# Antibody recognition of bovine mitochondrial thioredoxin

The target was the thioredoxin domain of mitochondrial thioredoxin from Bos taurus: TFNIQDGPDFQDRVVNSETPVVVDFHAQWCGPCKILGPRLEKVVAKQHGKVVMAKVDIDDHTDLALEYEVSAVPTVLAMKNGDVVDKFVGIKDEDQLEAFLKKLIG

The starting antibody Fv, with its heavy (HC) and light (LC) chains each numbered sequentially, was: VH: QVQLVQSGAEVKKPGASVKVSCKASGYTFTAYPINWVRQAPRQGLEWMGMINPNIGVARYAQKFKDRVTMTRDTSTSTVYMELSSLRSEDTAVYYCARLDLSITDDEIEDYWGQGTLVTVSS VL: DIVMTQTPLSLSVTPGQPASISCRSSESLNVGDDISLLYWYLHKPGQPPQLLIYLASNRQSGVPDRFSGSGSGTDFTLKISRVEAEDVGVYYCMQDLKLPLTFGGGTKVEIK

Modelled complex:
Amino acid sequence: TFNIQDGPDFQDRVVNSETPVVVDFHAQWCGPCKILGPRLEKVVAKQHGKVVMAKVDIDDHTDLALEYEVSAVPTVLAMKNGDVVDKFVGIKDEDQLEAFLKKLIG
Amino acid sequence: QVQLVQSGAEVKKPGASVKVSCKASGYTFTAYPINWVRQAPRQGLEWMGMINPNIGVARYAQKFKDRVTMTRDTSTSTVYMELSSLRSEDTAVYYCARLDLSITDDEIEDYWGQGTLVTVSS
Amino acid sequence: DIVMTQTPLSLSVTPGQPASISCRSSESLNVGDDISLLYWYLHKPGQPPQLLIYLASNRQSGVPDRFSGSGSGTDFTLKISRVEAEDVGVYYCMQDLKLPLTFGGGTKVEIK
């Protein structure tokens, strides 16, 4: 799991990633984000590197939030080969997150 | 080991401003927001706003947005809350708090400063 | 803003007797199926607020087991099974679902 620092960081570590990436858009003021983040980190860790998790604070990176049309938090994007292939808004439990990641990994 | 230490009590006249400091220690200062909450003698707890200390951006309760400014100094790990155009009803104890209410291993981290009494009287 | 309404405004309790405090929110505090972003604080004069219960029903470390929280959605209850002298103060519920964070109006608990 890593925090996105800037646009070039996002380009390199998410868009150009050879591994599928789940992108967690969050904010420090977002109560539900405090539940989802740790859950997603836990489920991603179980995948043994088949997927990586990037975190984007929307207050730090308003440009990325606009680019990917993220208007609510939490929002999670599934990205593969630089493309958004799935997304959800809000909280999911661990079983739902496992299902989400399984679709991304294949 | 997490500590939030606030500046001392202040007495102000109506129309003045007050700036309360909150020095953080024992954790990575820029990683967690700091909230400000006050309690007036005949009123309940009231959230005033919060600051993201990494980027210095604050969000304020609507009631205070025109009179409050929250800032930080990353070199001293200190946040500040300034309240202007003081009125007698602003007499209160002002608290800074790190309200990390996320679930991690069945433990919640909730840390408060000791409080700063601000008295507004003519 | 989410309005938090507490009842009663005050309680005068004989030591050793139970106390019950109700908190209602203007909208559901549920996140997912089983989590409510509802917190209970005790505020004593001269001290910062003390977190008692997080996520509606979980007791914070160091809080005596005579305190319990229950409820979901919009209706929540804090119970003290046997009130002791150190339990005197004002109790607040708080929600962390949306900014601004909002507290209930408080319930003052006194010893009769």
């Amino acid at each position: 799991t890593f925090n996105i620092q800037d646009g070039p960081d996002f380009q390199d570590r998410v868009v150009n990633s050879e591994t599928p990436v789940v992108v967690d858009f969050h904010a420090q003021w977002c109560g539900p984000c405090k539940i989802l983040g740790p859950r997603l980190e836990k489920v991603v860790a179980k995948q043994h590197g088949k997927v990586v998790m990037a975190k984007v604070d929307i207050d730090d990176h308003t440009d990325l939030a606009l680019e990917y049309e993220v208007s609510a938090v939490p929002t999670v994007l599934a990205m593969k080969n630089g493309d958004v292939v799935d997304k959800f808004v809000g909280i999911k439990d661990e079983d739902q997150l496992e299902a989400f990641l399984k679709k991304l990994i294949g | 080991q997490v500590q939030l230490v606030q500046s001392g009590a202040e007495v102000k006249k109506p129309g003045a401003s007050v700036k309360v400091s909150c020095k953080a220690s024992g954790y990575t200062f820029t990683a967690y927001p700091i909230n400000w909450v006050r309690q007036a003698p005949r009123q309940g707890l009231e959230w005033m706003g919060m600051i993201n200390p990494n980027i210095g951006v604050a969000r304020y309760a609507q009631k205070f947005k025109d009179r409050v400014t929250m800032t930080r100094d990353t070199s001293t790990s200190t946040v500040y809350m300034e309240l202007s155009s003081l009125r007698s009803e602003d007499t209160a104890v002002y608290y800074c708090a790190r309200l990390d209410l996320s679930i991690t291993d069945d433990e919640i981290e909730d840390y408060w400063g000791q409080g700063t009494l601000v008295t507004v009287s003519s | 803003d989410i309005v938090m309404t507490q009842t009663p405004l005050s309680l005068s309790v004989t030591p050793g007797q139970p106390a019950s405090i109700s908190c209602r929110s203007s909208e559901s505090l549920n996140v997912g199926d089983d989590i409510s972003l509802l917190y209970w604080y005790l505020h004593k004069p001269g001290q910062p607020p003390q977190l008692l219960i997080y996520l509606a029903s979980n007791r914070q470390s160091g809080v005596p087991d005579r305190f319990s929280g229950s409820g979901s959605g919009t209706d929540f209850t804090l119970k003290i099974s046997r009130v002791e002298a150190e339990d005197v103060g004002v109790y607040y519920c708080m929600q962390d679902l949306k900014l601004p964070l909002t507290f209930g109006g408080g319930t003052k608990v006194e010893i009769k």

All structures and binding outcomes described here were predicted by computation, and none was measured.

## HC CDR2 and LC CDR1

The first design changed HC methionine 50 to isoleucine and LC aspartate 33 to asparagine. It was expected to bind more tightly than the starting antibody, which had no reliable docked position. HC Ile50 rested against target Trp29, while LC Asn33 grazed target Asp93. A branched hydrocarbon beside the indole ring may have helped, as may removing a negative charge near an aspartate. This design became the current lead.

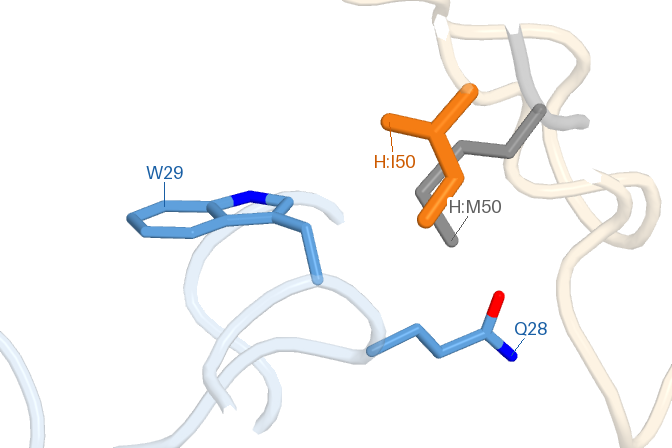
HC methionine 50 (gray) to isoleucine (orange), with target Gln28 and Trp29 (blue). Dashes in these pictures mark polar contacts in a single prediction; the discussion ignores those that don't recur across predictions.

Changing HC asparagine 52 to arginine and LC glycine 32 to leucine gave worse predicted binding than the current lead. HC Asn52 had lain against target Gln28, and LC Gly32 had just reached target Ile91. The new design could not be placed with confidence, so its contacts offered no explanation.

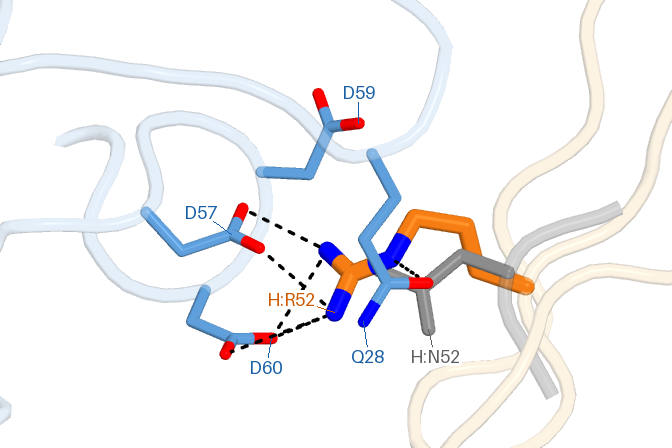
HC asparagine 52 to arginine, with target Gln28, Asp57, Asp59 and Asp60.

## HC CDR3 and the surrounding loops

The complex bearing HC serine 102 to tryptophan and LC valine 31 to isoleucine was predicted to be far looser than that of the current lead. HC Ser102 had brushed target Lys34, and LC Val31 had fitted against target Pro32 and Ile91. No dependable binding geometry remained, perhaps because the added bulk crowded one or both sites.

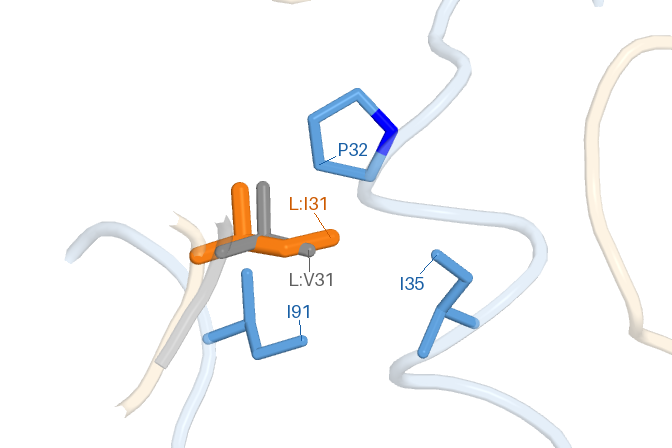
LC valine 31 to isoleucine, with target Pro32, Ile35 and Ile91.

With HC asparagine 52 to tyrosine and HC leucine 101 to tryptophan, modelled binding worsened sharply. In the current lead, the asparagine met target Gln28 and the leucine skimmed target Lys34. The rigid aromatic rings may have been hard to accommodate, but there was no trustworthy complex in which to check.

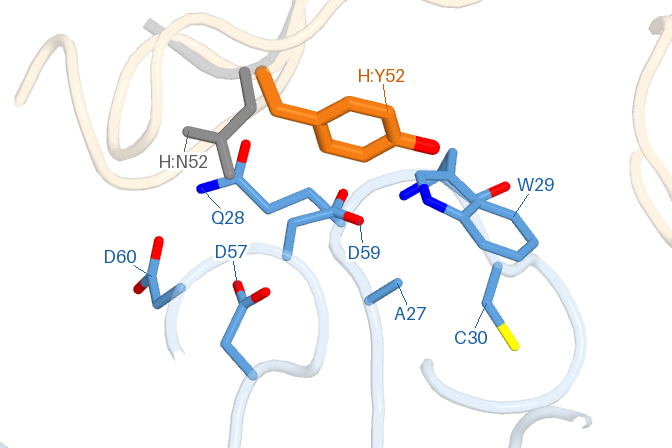
HC asparagine 52 to tyrosine, laid onto the current lead's pose, with target Gln28, Trp29, Asp57, Asp59 and Asp60.

The next design combined four HC replacements: proline 33 to tyrosine, isoleucine 50 to methionine, asparagine 52 to glutamine and isoleucine 103 to valine. It was expected to bind much more weakly than the current lead. HC Pro33 and HC Asn52 had contacted target Gln28, HC Ile50 target Trp29, and HC Ile103 target Ile35. With all these sites disturbed, the antibody found no settled orientation, and no single replacement could be blamed.

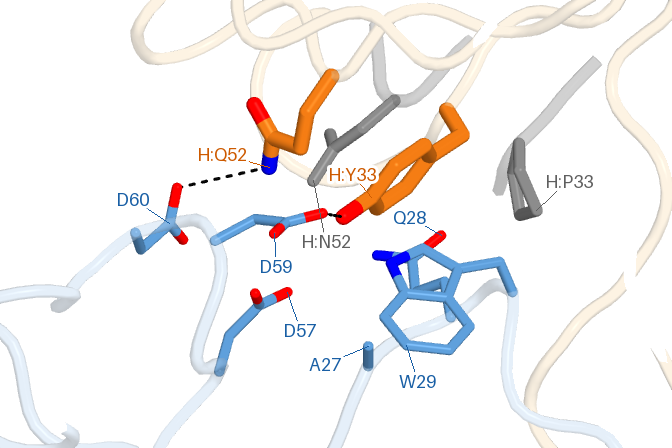
HC proline 33 to tyrosine and HC asparagine 52 to glutamine, with target Gln28, Trp29, Asp57, Asp59 and Asp60.

## HC CDR1 and its neighbours

Set against the current lead, HC proline 33 to glutamine with HC leucine 101 to aspartate was computed to be about equivalent. HC Gln33 kept the packing on target Gln28, added a backbone hydrogen bond to it, and hydrogen-bonded to target Asp59. HC Asp101 lay against target Gln28, whereas the leucine had grazed target Lys34. Further hydrogen bonds appeared elsewhere, but the salt bridge from LC Asp34 to target Arg39 disappeared. That loss, or the cost of stripping water from polar groups, may have offset the gains. Neither replacement was kept.

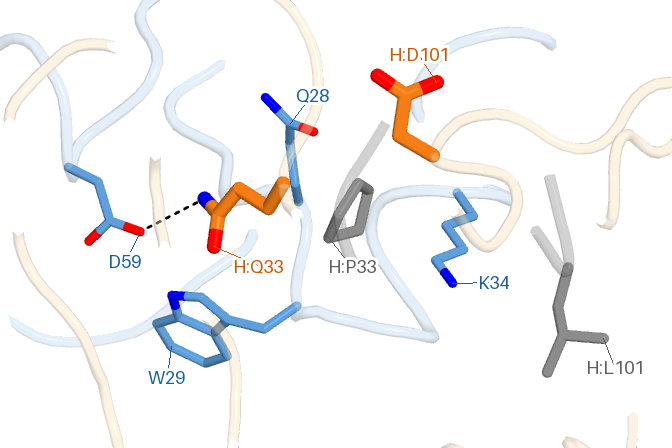
HC proline 33 to glutamine and HC leucine 101 to aspartate, with target Gln28, Trp29, Lys34 and Asp59.

The complex carrying HC proline 33 to isoleucine and LC glycine 32 to leucine was predicted to be tighter, and this design became the current lead. HC Ile33 packed against target Trp29 as well as Gln28 and made a backbone hydrogen bond to the latter, plausibly because isoleucine has the amide hydrogen that proline lacks. Where the glycine had scarcely reached target Ile91, LC Leu32 spread across target Arg39, Ile91, Lys92 and Asp93.

These gains apparently outweighed the loss of the LC Asp34 salt bridge. The same leucine had fared poorly alongside HC Arg52, so it did not decide the outcome alone.

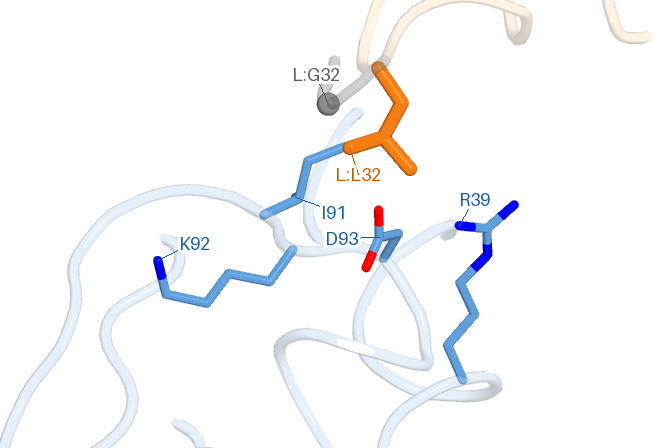
LC glycine 32 to leucine, with target Arg39, Ile91, Lys92 and Asp93.

With HC tyrosine 32 to phenylalanine, HC asparagine 52 to aspartate, LC valine 31 to alanine and LC leucine 37 to phenylalanine, predicted binding fell steeply. In the current lead, HC Tyr32 brushed target Gln28 and HC Asn52 hydrogen-bonded to target Asp60. Together, LC Val31 and LC Leu37 covered a nonpolar patch of target Gly31, Pro32, Ile35 and Ile91. No credible complex emerged. Repulsion between aspartates and a poorer fit on that patch were both possible causes.

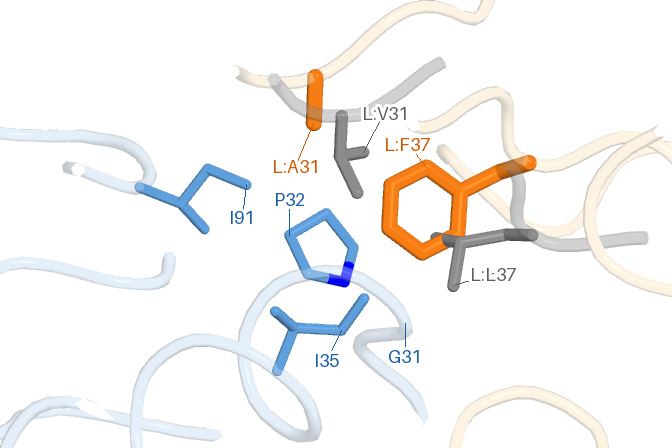
LC leucine 37 to phenylalanine and LC valine 31 to alanine, with target Gly31, Pro32, Ile35 and Ile91.

A design with HC isoleucine 33 to glutamate and HC asparagine 54 to tyrosine was expected to bind far more weakly than the current lead. It gave up the isoleucine that lay against target Gln28 and Trp29 and the asparagine that hydrogen-bonded to target Asp60. Its placement was uncertain, but a new carboxylate near target Asp59 may have added to the penalty.

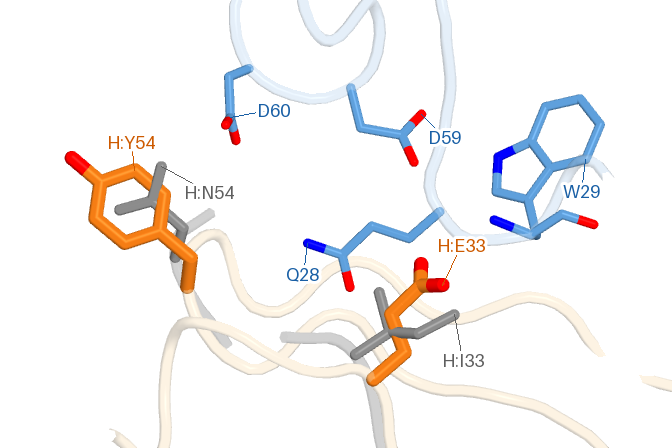
HC isoleucine 33 to glutamate and HC asparagine 54 to tyrosine, with target Gln28, Trp29, Asp59 and Asp60.

## Around target Trp29

For HC isoleucine 50 to leucine with LC isoleucine 35 to proline, the prediction was worse than for the current lead. HC Leu50 still met target Trp29, but LC Pro35 did not sustain the isoleucine's contact with target Ile35. LC Val31 also left target Pro32, and HC Ser102 left target Lys34. New packing by HC Asn52, HC Ile55 and HC Ile103 did not appear to compensate. The contacts pointed toward the proline, although it was not tested alone.

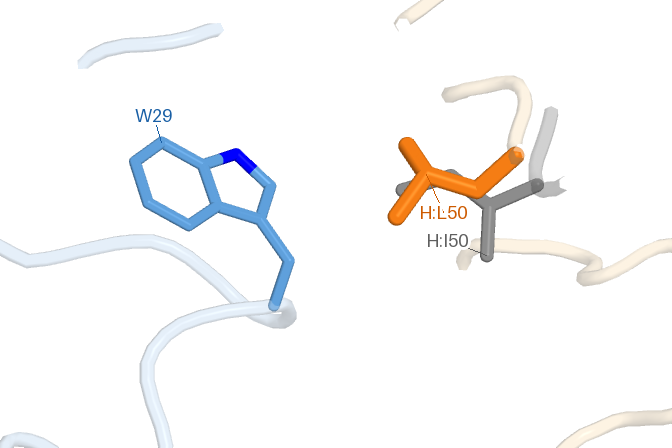
HC isoleucine 50 to leucine, with target Trp29.

The complex with HC isoleucine 33 to leucine and HC asparagine 52 to proline was modelled as much looser than that of the current lead. HC Leu33 retained the packing on target Gln28 and Trp29 but lost the backbone hydrogen bond. HC Pro52 merely grazed target Gln28, forfeiting the asparagine's hydrogen bond to target Asp60. HC Asn54 also switched its bond from target Asp60 to Gln28, so leaving that aspartate without these partners probably contributed.

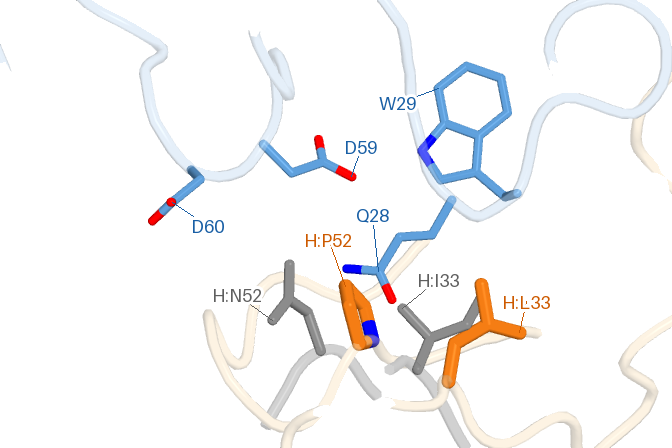
HC isoleucine 33 to leucine and HC asparagine 52 to proline, with target Gln28, Trp29, Asp59 and Asp60.

## The target's acidic loop and the surface around its Ile91

With HC alanine 31 to serine and HC asparagine 54 to lysine, predicted binding improved. HC Ser31 made the same backbone hydrogen bond to target Gln28 as the alanine had. HC Lys54 replaced a neutral hydrogen bond to target Asp60 with packing and a salt bridge, while LC Leu32 lost touch with target Lys92. Charge pairing seemed the likelier source of the gain, and both replacements passed into the current lead.

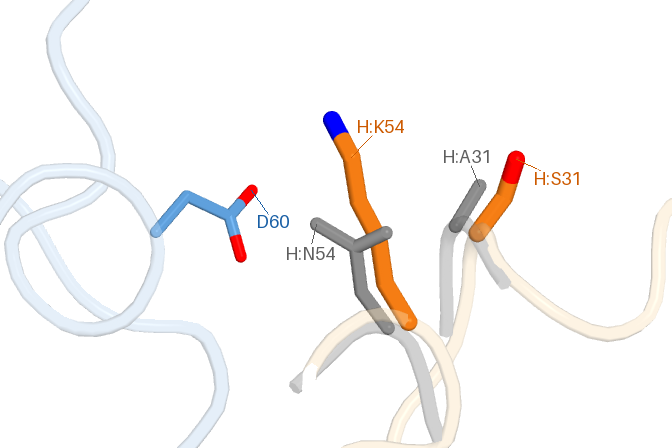
HC asparagine 54 to lysine and HC alanine 31 to serine, with target Asp60.

Another design changed HC isoleucine 33 to serine, HC isoleucine 103 to valine, LC valine 31 to alanine and LC leucine 32 to phenylalanine. It was expected to hold the target far more weakly than the current lead. The first three replacements shortened side chains that had covered target Gln28, Trp29, Pro32, Ile35 and Ile91, and the fourth enlarged one beside target Arg39, Ile91 and Asp93. Lost nonpolar packing was a reasonable explanation, though no reliable structure confirmed it.

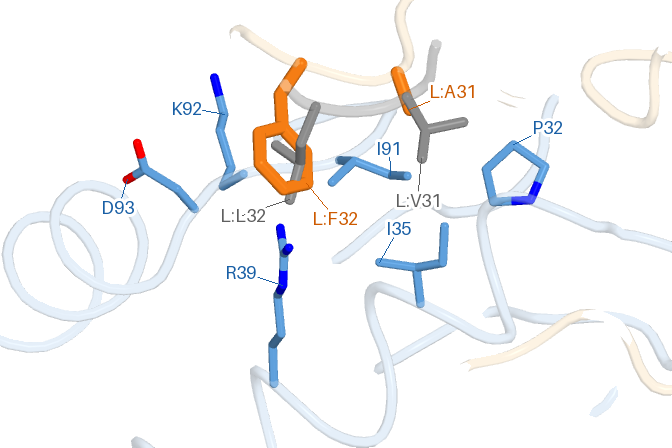
LC leucine 32 to phenylalanine and LC valine 31 to alanine, with target Pro32, Ile35, Arg39, Ile91, Lys92 and Asp93.

Compared with the current lead, HC isoleucine 50 to tyrosine plus HC lysine 54 to tyrosine was computed to bind far worse. One replacement put a larger ring where isoleucine had fitted against target Trp29, and the other removed the charge paired with target Asp60. Either could have explained why the antibody no longer docked convincingly.

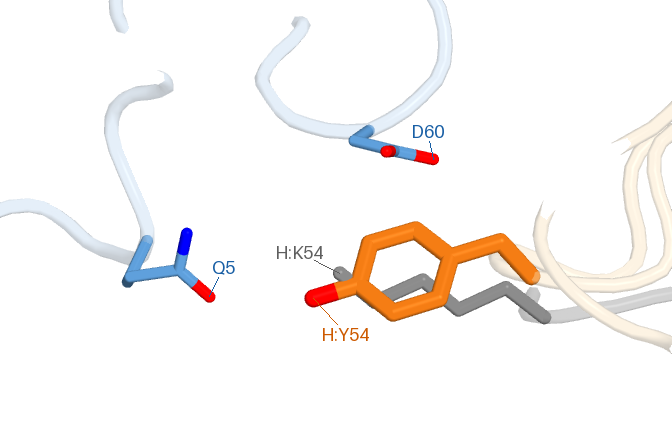
HC lysine 54 to tyrosine, laid onto the current lead's pose, with target Gln5 and Asp60.

The complex bearing HC asparagine 52 to leucine and LC leucine 32 to phenylalanine was predicted to be much looser than that of the current lead. HC Asn52 had lightly touched target Asp59 and Asp60, whereas HC Leu52 only skimmed target Trp29. LC Phe32 kept target Arg39 and Asp93 but exchanged Ile91 for Glu94, a poorer partner for a nonpolar ring. The backbone hydrogen bond from HC Ile33 to target Gln28 and the salt bridge from LC Asp96 to target Lys34 also vanished, suggesting a wider shift.

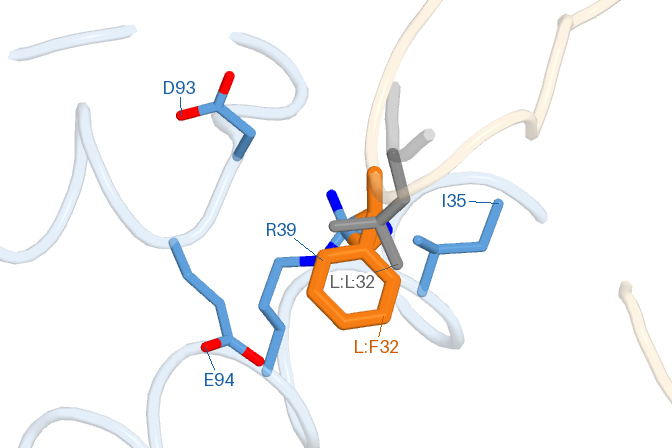
LC leucine 32 to phenylalanine, with the current lead laid onto the new pose beside target Ile35, Arg39, Asp93 and Glu94.

With HC asparagine 52 to arginine, HC isoleucine 55 to threonine, HC serine 102 to alanine and LC glutamine 60 to leucine, modelled binding improved on the current lead. In place of the asparagine's glancing contacts, HC Arg52 formed salt bridges with target Asp57 and Asp60 and lay against Asp59. HC Thr55 traded packing on target Asp59 for a hydrogen bond to its backbone and contact with target Asp60. HC Ala102 just reached target Lys34, and LC position 60 made no lasting contact before or after. Elsewhere, HC Val57 gained target Asp59, LC Leu32 regained target Lys92, and LC Val31 lost target Pro32.

A better match to the acidic loop was the probable cause, although no replacement was isolated. HC Arg52 had earlier appeared in a design predicted to bind more weakly, so its value may have depended on its neighbours. All four replacements were kept.

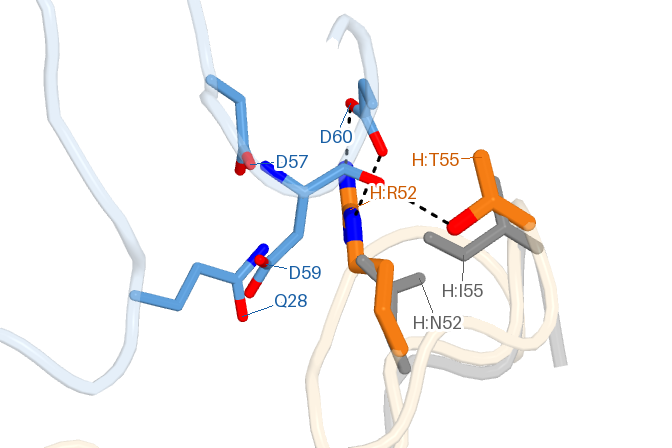
HC asparagine 52 to arginine and HC isoleucine 55 to threonine, with target Gln28, Asp57, Asp59 and Asp60.

## The interface as a whole

That design was the best overall, with a confidently modelled interface and far better predicted binding than the starting antibody: VH: QVQLVQSGAEVKKPGASVKVSCKASGYTFTSYIINWVRQAPRQGLEWMGIIRPKTGVARYAQKFKDRVTMTRDTSTSTVYMELSSLRSEDTAVYYCARLDLAITDDEIEDYWGQGTLVTVSS VL: DIVMTQTPLSLSVTPGQPASISCRSSESLNVLNDISLLYWYLHKPGQPPQLLIYLASNRLSGVPDRFSGSGSGTDFTLKISRVEAEDVGVYYCMQDLKLPLTFGGGTKVEIK

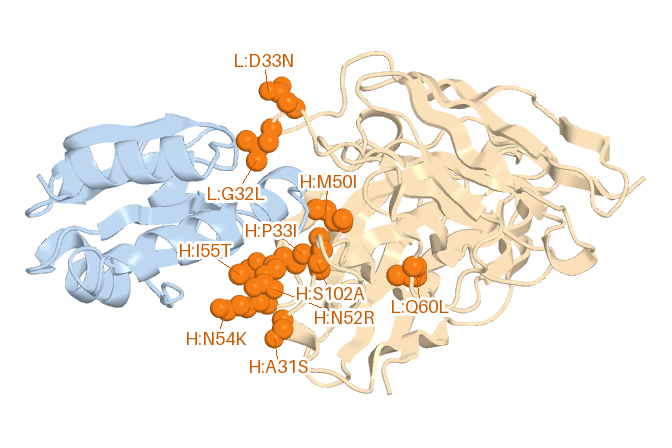
The final complex, with the target pale blue, the antibody pale orange and the side chains that differ from the start as orange spheres.

The predictions favored positive charge and hydrogen-bond donors opposite target Asp57, Asp59 and Asp60, supplied by HC Arg52, HC Lys54, HC Thr55 and the original HC Arg59. Around target Trp29 they favored aliphatic side chains, namely HC Ile33, HC Ile50 and LC Leu99, with backbone hydrogen bonds from HC positions 31 and 33 to target Gln28. The surface around target Pro32, Ile35 and Ile91 was likewise best served by branched aliphatic residues: LC Val31, LC Leu32, LC Ile35, LC Leu37 and HC Ile103.

Every design that introduced an aromatic residue was predicted to bind far more weakly. The predictions also disfavored designs that shortened the aliphatic contacts, placed acids at HC positions 33 or 52, or put proline at HC position 52 or LC position 35. Extra hydrogen bonds did not guarantee a gain. Because replacements always came in groups, these preferences applied more firmly to combinations than to any single residue.